# Shaping an antibody against a BolA family protein

The target is a BolA family transcriptional regulator from Pseudomonadota. Its site combines a helical face with neighbouring loops and strands.

Target sequence: MNTEQAIRERLSVLHPSAVELRDDSDSHAGHAGHRPGGGSHWQLTIVSEAFRGQPPVARHRMVYEALGDLMKRDIHALQIEAFAPEQL

Starting antibody Fv: VH: QVQLQESGAGLVKPSETLSLTCGVAGGLGDDDLLSWIRQPPGKGLEWIGEIKVDGTTNYNPSLKSRVTISVDTSKSQFSLKLSSVTAADTAVYYCARTSSSPSGDEIFHYWGQGTLVTVSS VL: DIQMTQSPSILSASVGDRVTITCRASQSVYRLLAWYQQKPGKAPTLVIYDATKLASGVPSRFSGTESGTEFTLTISSLQPDDFATYYCQQLWDTPTTFGQGTKLEIK

Here is the predicted structure of the unmutated complex.
């Protein structure tokens, strides 16, 4: 299972109506933490009812908790845009 | 432009209640997190507690049941009450607000300028 | 409670130096860590959020890193305006605790 598939599976616990992932690893080639072959730098847009009424810190906490150990080894950098459905 | 401003009495007698209000210029967003933090003179920062705009609170266990934080959305204000104060409660008190940009791509942490509250007879 | 241990307590440096301040969490806080700058008599201001992201209006000489439970704030070429006290804060769990602070002084 590749990193994108693992991310999508982990985020399913938030019951998202949309998950957009972009592998941004090649734009960081030559930087510390870069891994050849991609899969280390991600941009995430996620839409979920679970974010309704939640402050930004709580939304990021929900994402990190769902991703769990992927944040420790597989994901070096993660940009998060987290929306409730009425915000998108 | 969003600005926070603390207001309230700068001198409180021991055993009485410290009471502060924070006004939020520009209004409260539904997803804002509103906090109180204090700093005794020459010392570090201590988180007192927080409130969501829906009224949900979390408090520092070290302050136990002496703390009440409330929000008035119609006035775009939130408040701190700290009961049974002692000299140990002398500090600069800050209100703070965490919000996000409309596009959701930035997180803002805003602090008021702070107000010194002295507990003295 | 999550304890944040900040080091060093005092850092003496010269304009132009590269300086690094470290904050260590007693347990995982993922990337929910902020860095603040505070000048005497003023409120803290945000420098870094989510461990590595530069706050709006903060000069690019500031950067943050994360490795497990260890977080760093680096200033690549120290300027006169950067002499201040720096605090980290974890935002993973309440109480959302601060480090003890690092006073960055002119040498």
């Amino acid at each position: 299972m590749n990193t994108e598939q693992a991310i999508r599976e982990r985020l399913s616990v938030l019951h998202p109506s949309a998950v957009e992932l972009r592998d941004d690893s090649d734009s960081h080639a030559g930087h510390a933490g870069h891994r050849p072959g991609g899969g280390s730098h991600w941009q995430l847009t996620i839409v979920s009812e679970a974010f309704r009424g939640q402050p930004p810190v709580a939304r990021h906490r929900m994402v990190y908790e769902a991703l769990g150990d992927l944040m420790k080894r597989d994901i070096h950098a993660l940009q998060i845009e987290a929306f409730a459905p009425e915000q998108l | 432009q969003v600005q926070l401003q603390e207001s309230g009495a700068g001198l409180v007698k021991p055993s009485e209640t410290l009471s502060l209000t924070c006004g939020v210029a520009g209004g409260l967003g539904d997803d804002d997190l509103l906090s109180w933090i204090r700093q005794p003179p020459g010392k570090g920062l201590e988180w007192i507690g927080e409130i969501k705009v829906d009224g949900t609170t979390n408090y520092n266990p070290s302050l136990k049941s002496r703390v009440t934080i409330s929000v008035d959305t119609s006035k775009s204000q939130f408040s701190l009450k700290l009961s049974s104060v002692t000299a140990a409660d002398t500090a600069v008190y800050y209100c703070a607000r965490t919000s996000s940009s409309p596009s959701g791509d930035e997180i803002f942490h805003y602090w008021g300028q702070g107000t010194l509250v002295t507990v003295s007879s | 409670d999550i304890q944040m241990t900040q080091s060093p307590s005092i850092l003496s440096a010269s304009v132009g130096d590269r300086v690094t301040i470290t904050c260590r969490a007693s347990q995982s806080v993922y990337r929910l860590l902020a860095w603040y700058q505070q000048k005497p008599g003023k409120a803290p201001t945000l420098v870094i959020y989510d461990a590595t992201k530069l706050a709006s209006g903060v000069p690019s000489r500031f950067s943050g890193t994360e490795s497990g439970t260890e977080f760093t704030l680096t200033i690549s070429s120290l300027q006169p305006d950067d002499f201040a006290t720096y605090y980290c804060q974890q935002l993973w769990d309440t109480p959302t605790t601060f480090g003890q602070g690092t006073k960055l002084e002119i040498k």

All structures and binding changes here are computational predictions, unconfirmed by measurement. Numbering runs sequentially along each chain, and residues without a heavy-chain or light-chain label are the target's.

Initially, the heavy chain sits around Pro55, Pro56 and Arg59, while the light chain covers His60, Arg61, Tyr64 and the strand near Leu78. Each round modifies the baseline, the best design so far.

## The third loops and the helical face

In round 1, light-chain W92V is predicted to be harmless, though no better, so the baseline stays. Valine gives up tryptophan's packing against Arg61 and Glu65 but keeps the backbone hydrogen bond to Arg61. The pose shifts and heavy-chain Glu50 gains a salt bridge to Arg61, which may compensate.

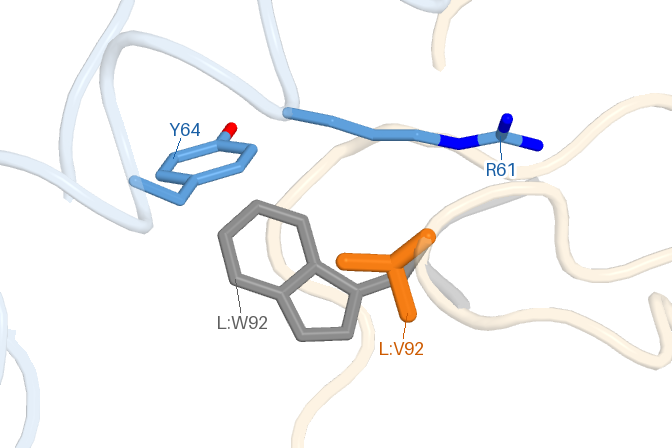
Light-chain W92V, with the old binder laid onto the new pose, shows the old side chain gray, the new orange, and target Arg61 and Tyr64 blue. The close-ups each come from a single predicted structure, whose polar contacts are dashed; the text follows the consensus of the predictions, so the two can differ.

Round 2 tries heavy-chain I107L, a predicted gain that becomes the baseline. In CDR-H3, isoleucine touches Pro56 and His60, whereas leucine keeps only Pro56. Light-chain Leu32 now meets His60 and light-chain Trp92 meets Tyr64, although other contacts lapse. Moving the side chain's branch may let the loops settle better together.

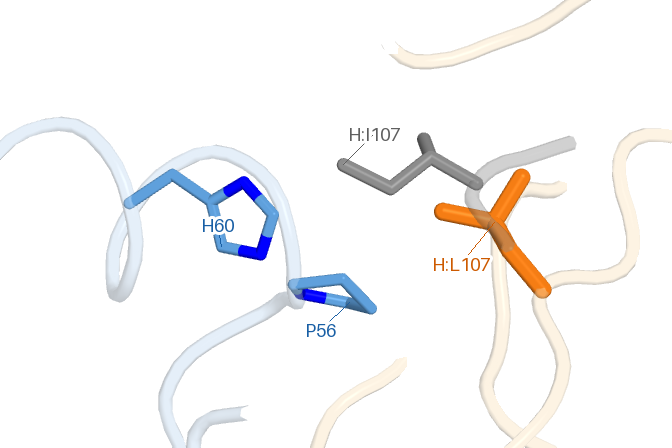
Heavy-chain I107L beside target Pro56 and His60.

## CDR-L1 and the heavy-chain loops

Round 3 combines heavy-chain S99L with light-chain R31I/L32R and is dropped as a large predicted loss. No reliable pose emerges. Light-chain Leu32 normally nestles against Val57, His60 and Tyr64, where a long, charged arginine plausibly fits badly, but no swap is tested alone.

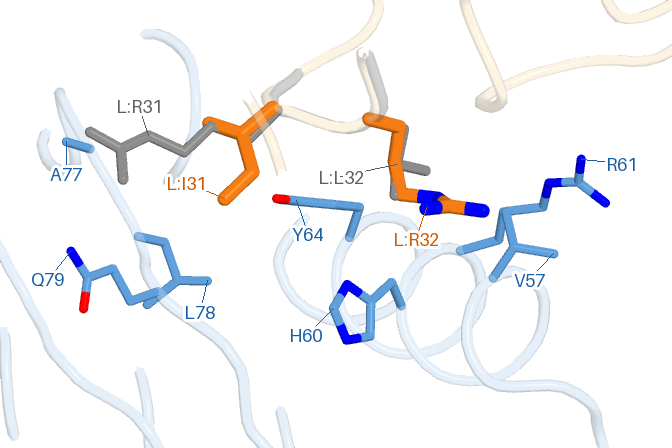
Light-chain R31I/L32R, laid onto the earlier pose, near target Val57, His60, Tyr64 and Leu78.

Round 4, heavy-chain L33I/D105P with light-chain R31L, scores far below the baseline and is discarded. Again the antibody cannot be placed with confidence. Heavy-chain Leu33 had rested on Pro55, while the other two positions only grazed the target. Disturbed packing, a proline-constrained CDR-H3 or lost polarity in CDR-L1 could each contribute.

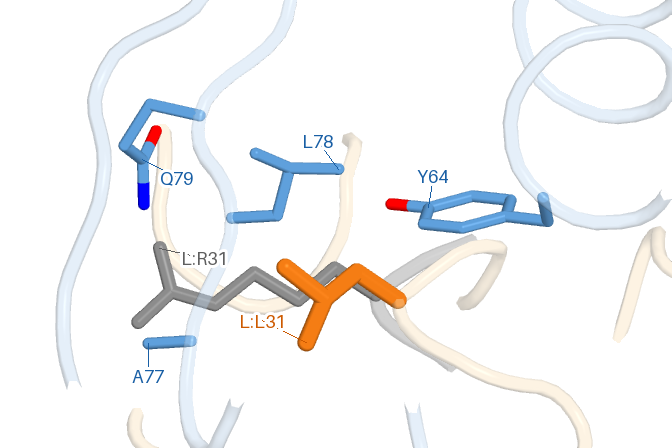
Light-chain R31L with target Tyr64, Ala77, Leu78 and Gln79.

In round 5, heavy-chain K52S with light-chain Y30N/D50P is expected to hurt and is not kept. The short serine loses lysine's hydrogen bond to Gln54 and most of its contact with Pro55. Asparagine likewise forfeits tyrosine's packing against Tyr64 and Met71. Reduced reach on both chains is a likely explanation.

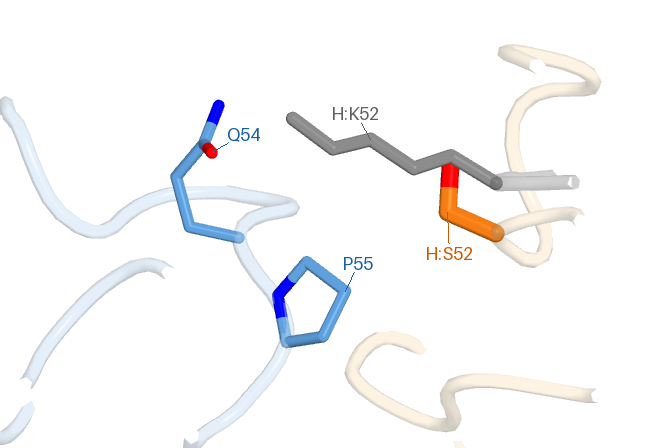
Heavy-chain K52S next to target Gln54 and Pro55.

Round 6 brings heavy-chain T98L/S99T with light-chain R31Q, which is predicted to bind more tightly and becomes the baseline. Heavy-chain Leu98 reaches Pro56, where threonine had no stable contact, and light-chain Gln31 hydrogen-bonds through its backbone to Tyr64. Heavy-chain Thr99 stays marginal. Covering proline's nonpolar ring may help, though the swaps share the credit.

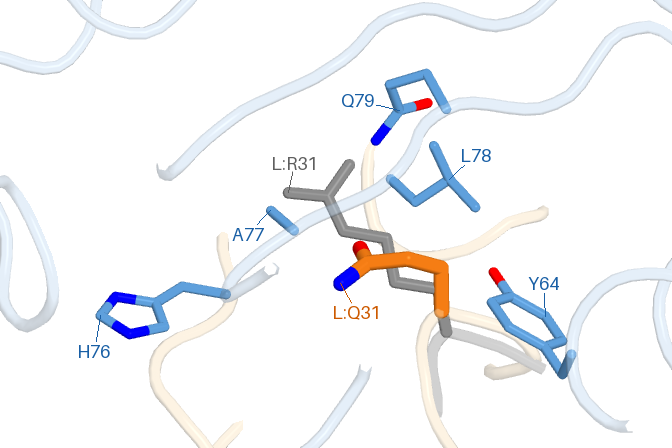
Light-chain R31Q near target Tyr64, His76 and Leu78.

Round 7 pairs heavy-chain D31H with light-chain Q31V/L32Y, a large predicted loss that leaves the baseline standing. The variant has no dependable pose. Histidine removes the negative charge that paired with Arg59, and tyrosine may crowd leucine's space against Val57, His60 and Tyr64.

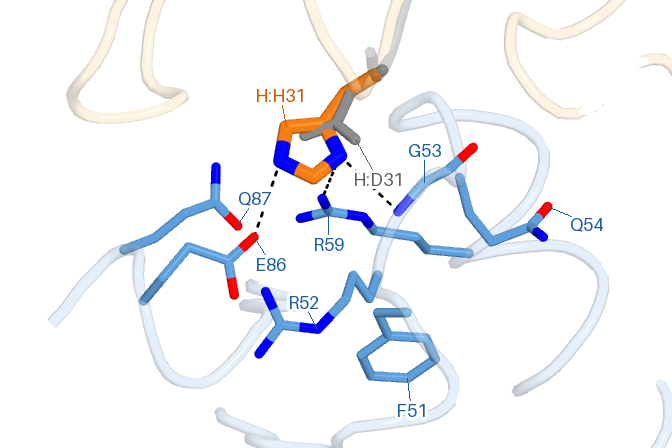
Heavy-chain D31H among target Gly53, Gln54, Arg59 and Gln87.

## Polar contacts around the site

Light-chain T94D, in round 8, scores about level with the baseline and is not adopted. Threonine only brushes Arg61, whereas aspartate forms a salt bridge with it. The cost of stripping water from both charges may cancel their attraction.

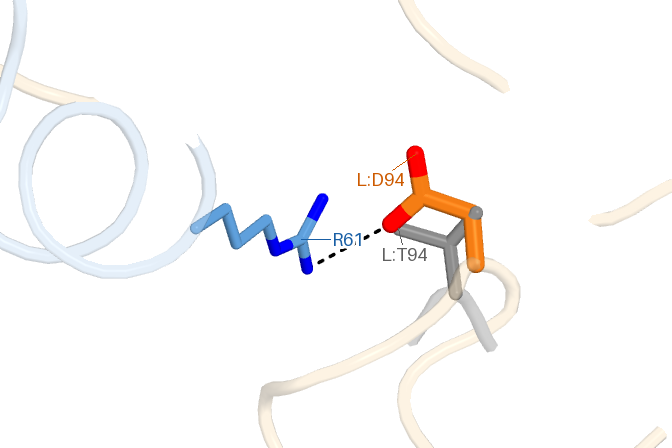
Light-chain T94D beside target Arg61.

Round 9, heavy-chain D30E/H109D with light-chain K53N, is predicted to be neutral, so nothing carries forward. As the pose shifts, light-chain Asn53 trades lysine's hydrogen bond to the Ile80 backbone for one to the Leu78 backbone, and lies against Gln79. Heavy-chain Glu30 approaches the similarly charged Glu86, possibly offsetting any benefit.

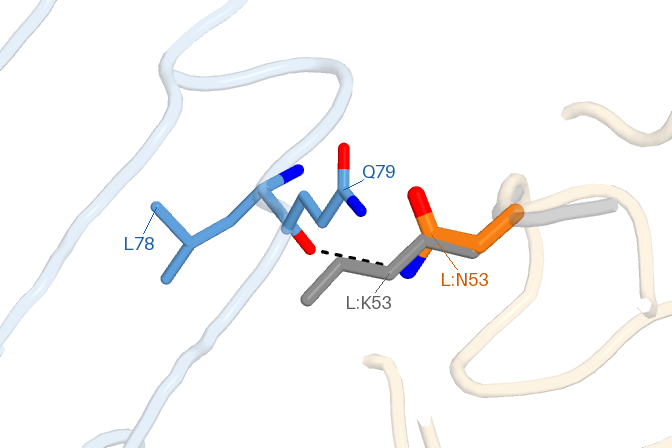
Light-chain K53N by target Leu78 and Gln79, with the old binder laid onto the new pose.

## CDR-H3 and the proline pair

In round 10, heavy-chain L33D/S100Y/L107H is predicted to be very harmful and is rejected. Aspartate still touches Pro55, histidine still touches Pro56, and tyrosine adds packing against Pro56 and Arg59. The contacts alone do not explain the loss, but polar replacements for two leucines may suit the proline rings poorly.

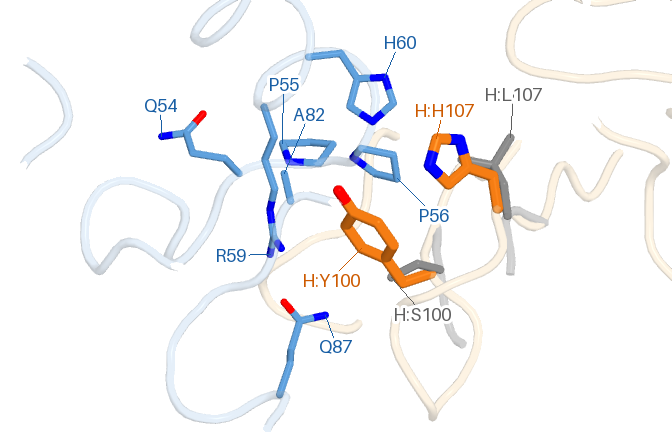
Heavy-chain S100Y/L107H around target Pro55, Pro56, Arg59 and His60.

Round 11 tests heavy-chain D30I/T99D with light-chain L91M, and predicted binding hardly moves, so the baseline holds. Both heavy-chain positions remain peripheral. Light-chain residue 91 hydrogen-bonds to Arg61 through its backbone, which methionine offers just as leucine does.

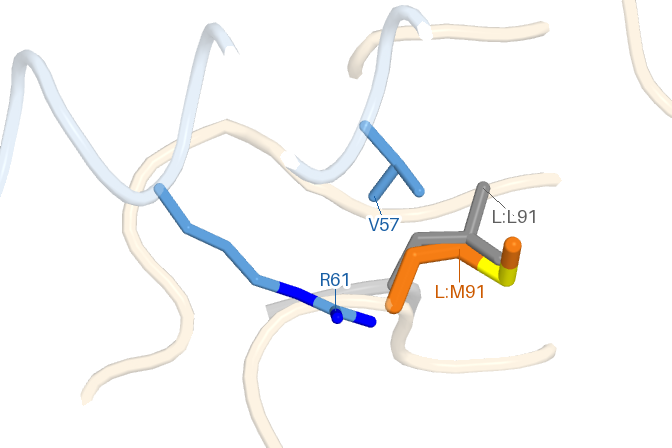
Light-chain L91M with target Val57 and Arg61.

Round 12, heavy-chain L98I/G104D with light-chain D50S, is predicted to bind more weakly and is set aside. Isoleucine meets Val57 instead of Pro56, the new aspartate finds no lasting partner, and serine only skims His60. Heavy-chain Asp105 also nears Glu81, so repulsion may add to the altered packing.

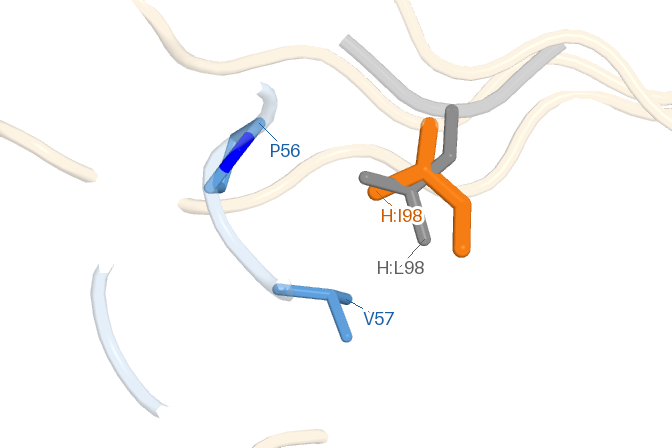
Heavy-chain L98I beside target Pro56 and Val57.

In round 13, heavy-chain G104W is expected neither to help nor to hurt, and glycine stays. Where glycine scarcely reaches the target, tryptophan spreads across Pro56, Arg59, Phe83 and Gln87. The extra contact brings no evident benefit, perhaps because the loop strains to accommodate it.

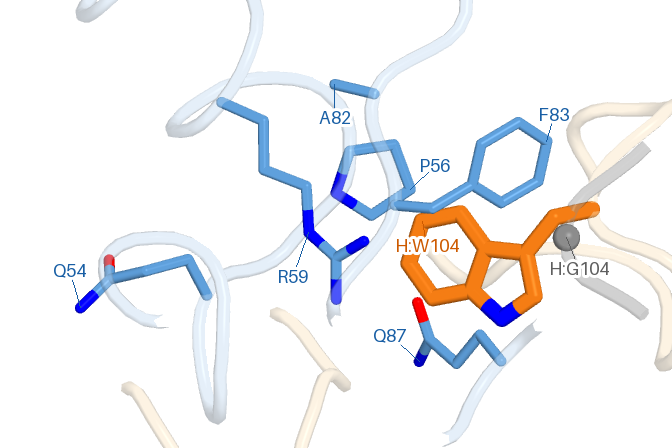
Heavy-chain G104W among target Pro56, Arg59, Phe83 and Gln87.

## The flanking loops and the strand edge

Round 14 joins heavy-chain K52R/H109P with light-chain K53N, scores above the baseline and replaces it. Arginine preserves lysine's contacts with Gln54 and Pro55, while asparagine again engages the Leu78 backbone and Gln79. Proline has no steady target contact but may reshape CDR-H3, since heavy-chain Glu106 now meets His60 and Glu81. Light-chain K53N also appeared in neutral round 9, suggesting that the accompanying swaps matter.

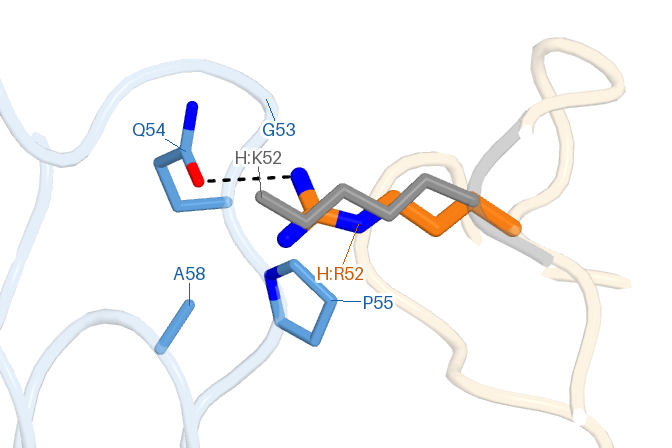
Heavy-chain K52R near target Gly53, Gln54, Pro55 and Ala58.

In round 15, heavy-chain T99S/P109H with light-chain Q31R is predicted to bind far more weakly and is dropped. All three restore starting residues. Arginine keeps glutamine's contacts with Tyr64, Met71 and His76 and adds a bond to the Ile75 backbone, so its contacts do not explain the result. Heavy-chain Glu106 loses packing with His60, as does heavy-chain Leu107 with Val57, which suggests a less well seated CDR-H3.

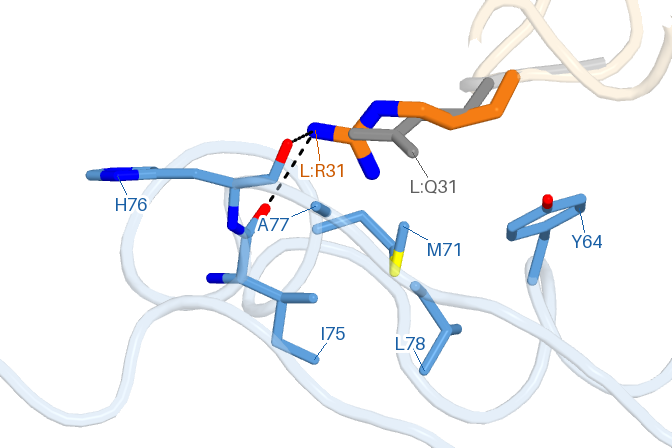
Light-chain Q31R with target Tyr64, Met71, Ile75 and His76.

Round 16 tries light-chain N53Y, a predicted loss, so asparagine remains. Tyrosine lies against Leu78 and Gln79, and the hydrogen bond moves from the Leu78 backbone to that of Gln79. Light-chain Asp50 and light-chain Thr52 lose packing with Tyr64 and Ala77, respectively, as though the ring props CDR-L2 away.

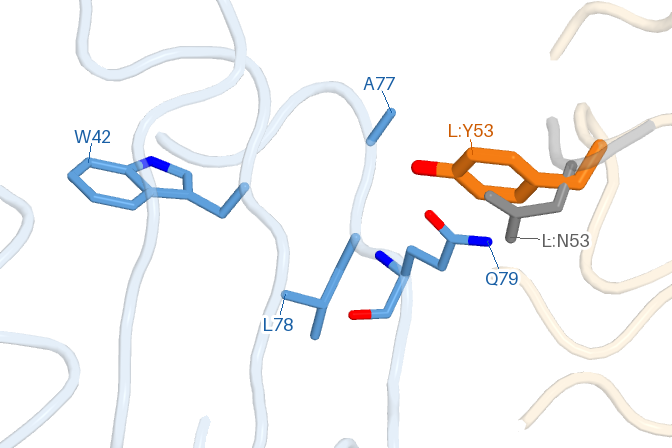
Light-chain N53Y near target Trp42, Ala77, Leu78 and Gln79.

## The whole interface

The best design comes from round 14 and is predicted to bind far more tightly than the start, with a confidently modelled interface. It carries heavy-chain K52R/T98L/S99T/I107L/H109P and light-chain R31Q/K53N.

Final sequence: VH: QVQLQESGAGLVKPSETLSLTCGVAGGLGDDDLLSWIRQPPGKGLEWIGEIRVDGTTNYNPSLKSRVTISVDTSKSQFSLKLSSVTAADTAVYYCARLTSSPSGDELFPYWGQGTLVTVSS VL: DIQMTQSPSILSASVGDRVTITCRASQSVYQLLAWYQQKPGKAPTLVIYDATNLASGVPSRFSGTESGTEFTLTISSLQPDDFATYYCQQLWDTPTTFGQGTKLEIK

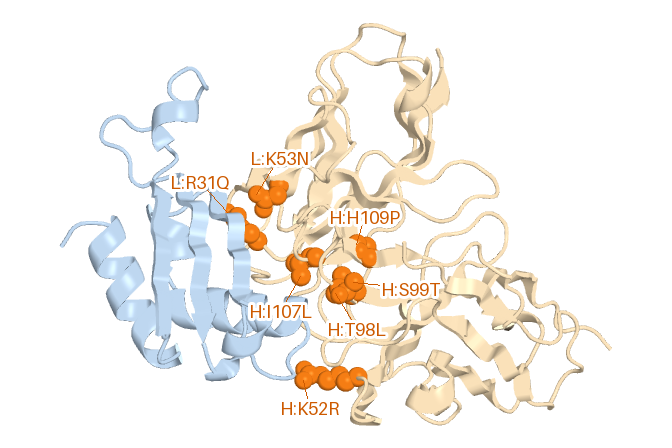
The final complex, with the target pale blue, the binder pale orange and side chains that differ from the start as orange spheres.

The predictions favor moderately sized nonpolar side chains along the helical face: heavy-chain Leu33 on Pro55, heavy-chain Leu98 and heavy-chain Leu107 around Pro56 and Val57, and light-chain Leu32 against His60 and Tyr64. Light-chain Tyr30 adds aromatic cover over Tyr64 and Met71.

Around this core, they favor well-placed polar groups. On the heavy chain, acidic Asp31, long basic Arg52 and Glu106 meet target Arg59, Gln54 and His60, respectively. On the light chain, Asp50 bonds to target His60 and Tyr64, while the amides Gln31 and Asn53 reach the target backbone. Light-chain positions 91 and 92 hold Arg61 through their backbones and tolerate the swaps tried.

The predictions disfavor tyrosine at light-chain position 53. Less certainly, because those swaps came in groups, they argue against polar replacements for the core leucines and aliphatic residues at light-chain position 31. An extra salt bridge or a larger contact patch does not by itself ensure a predicted gain.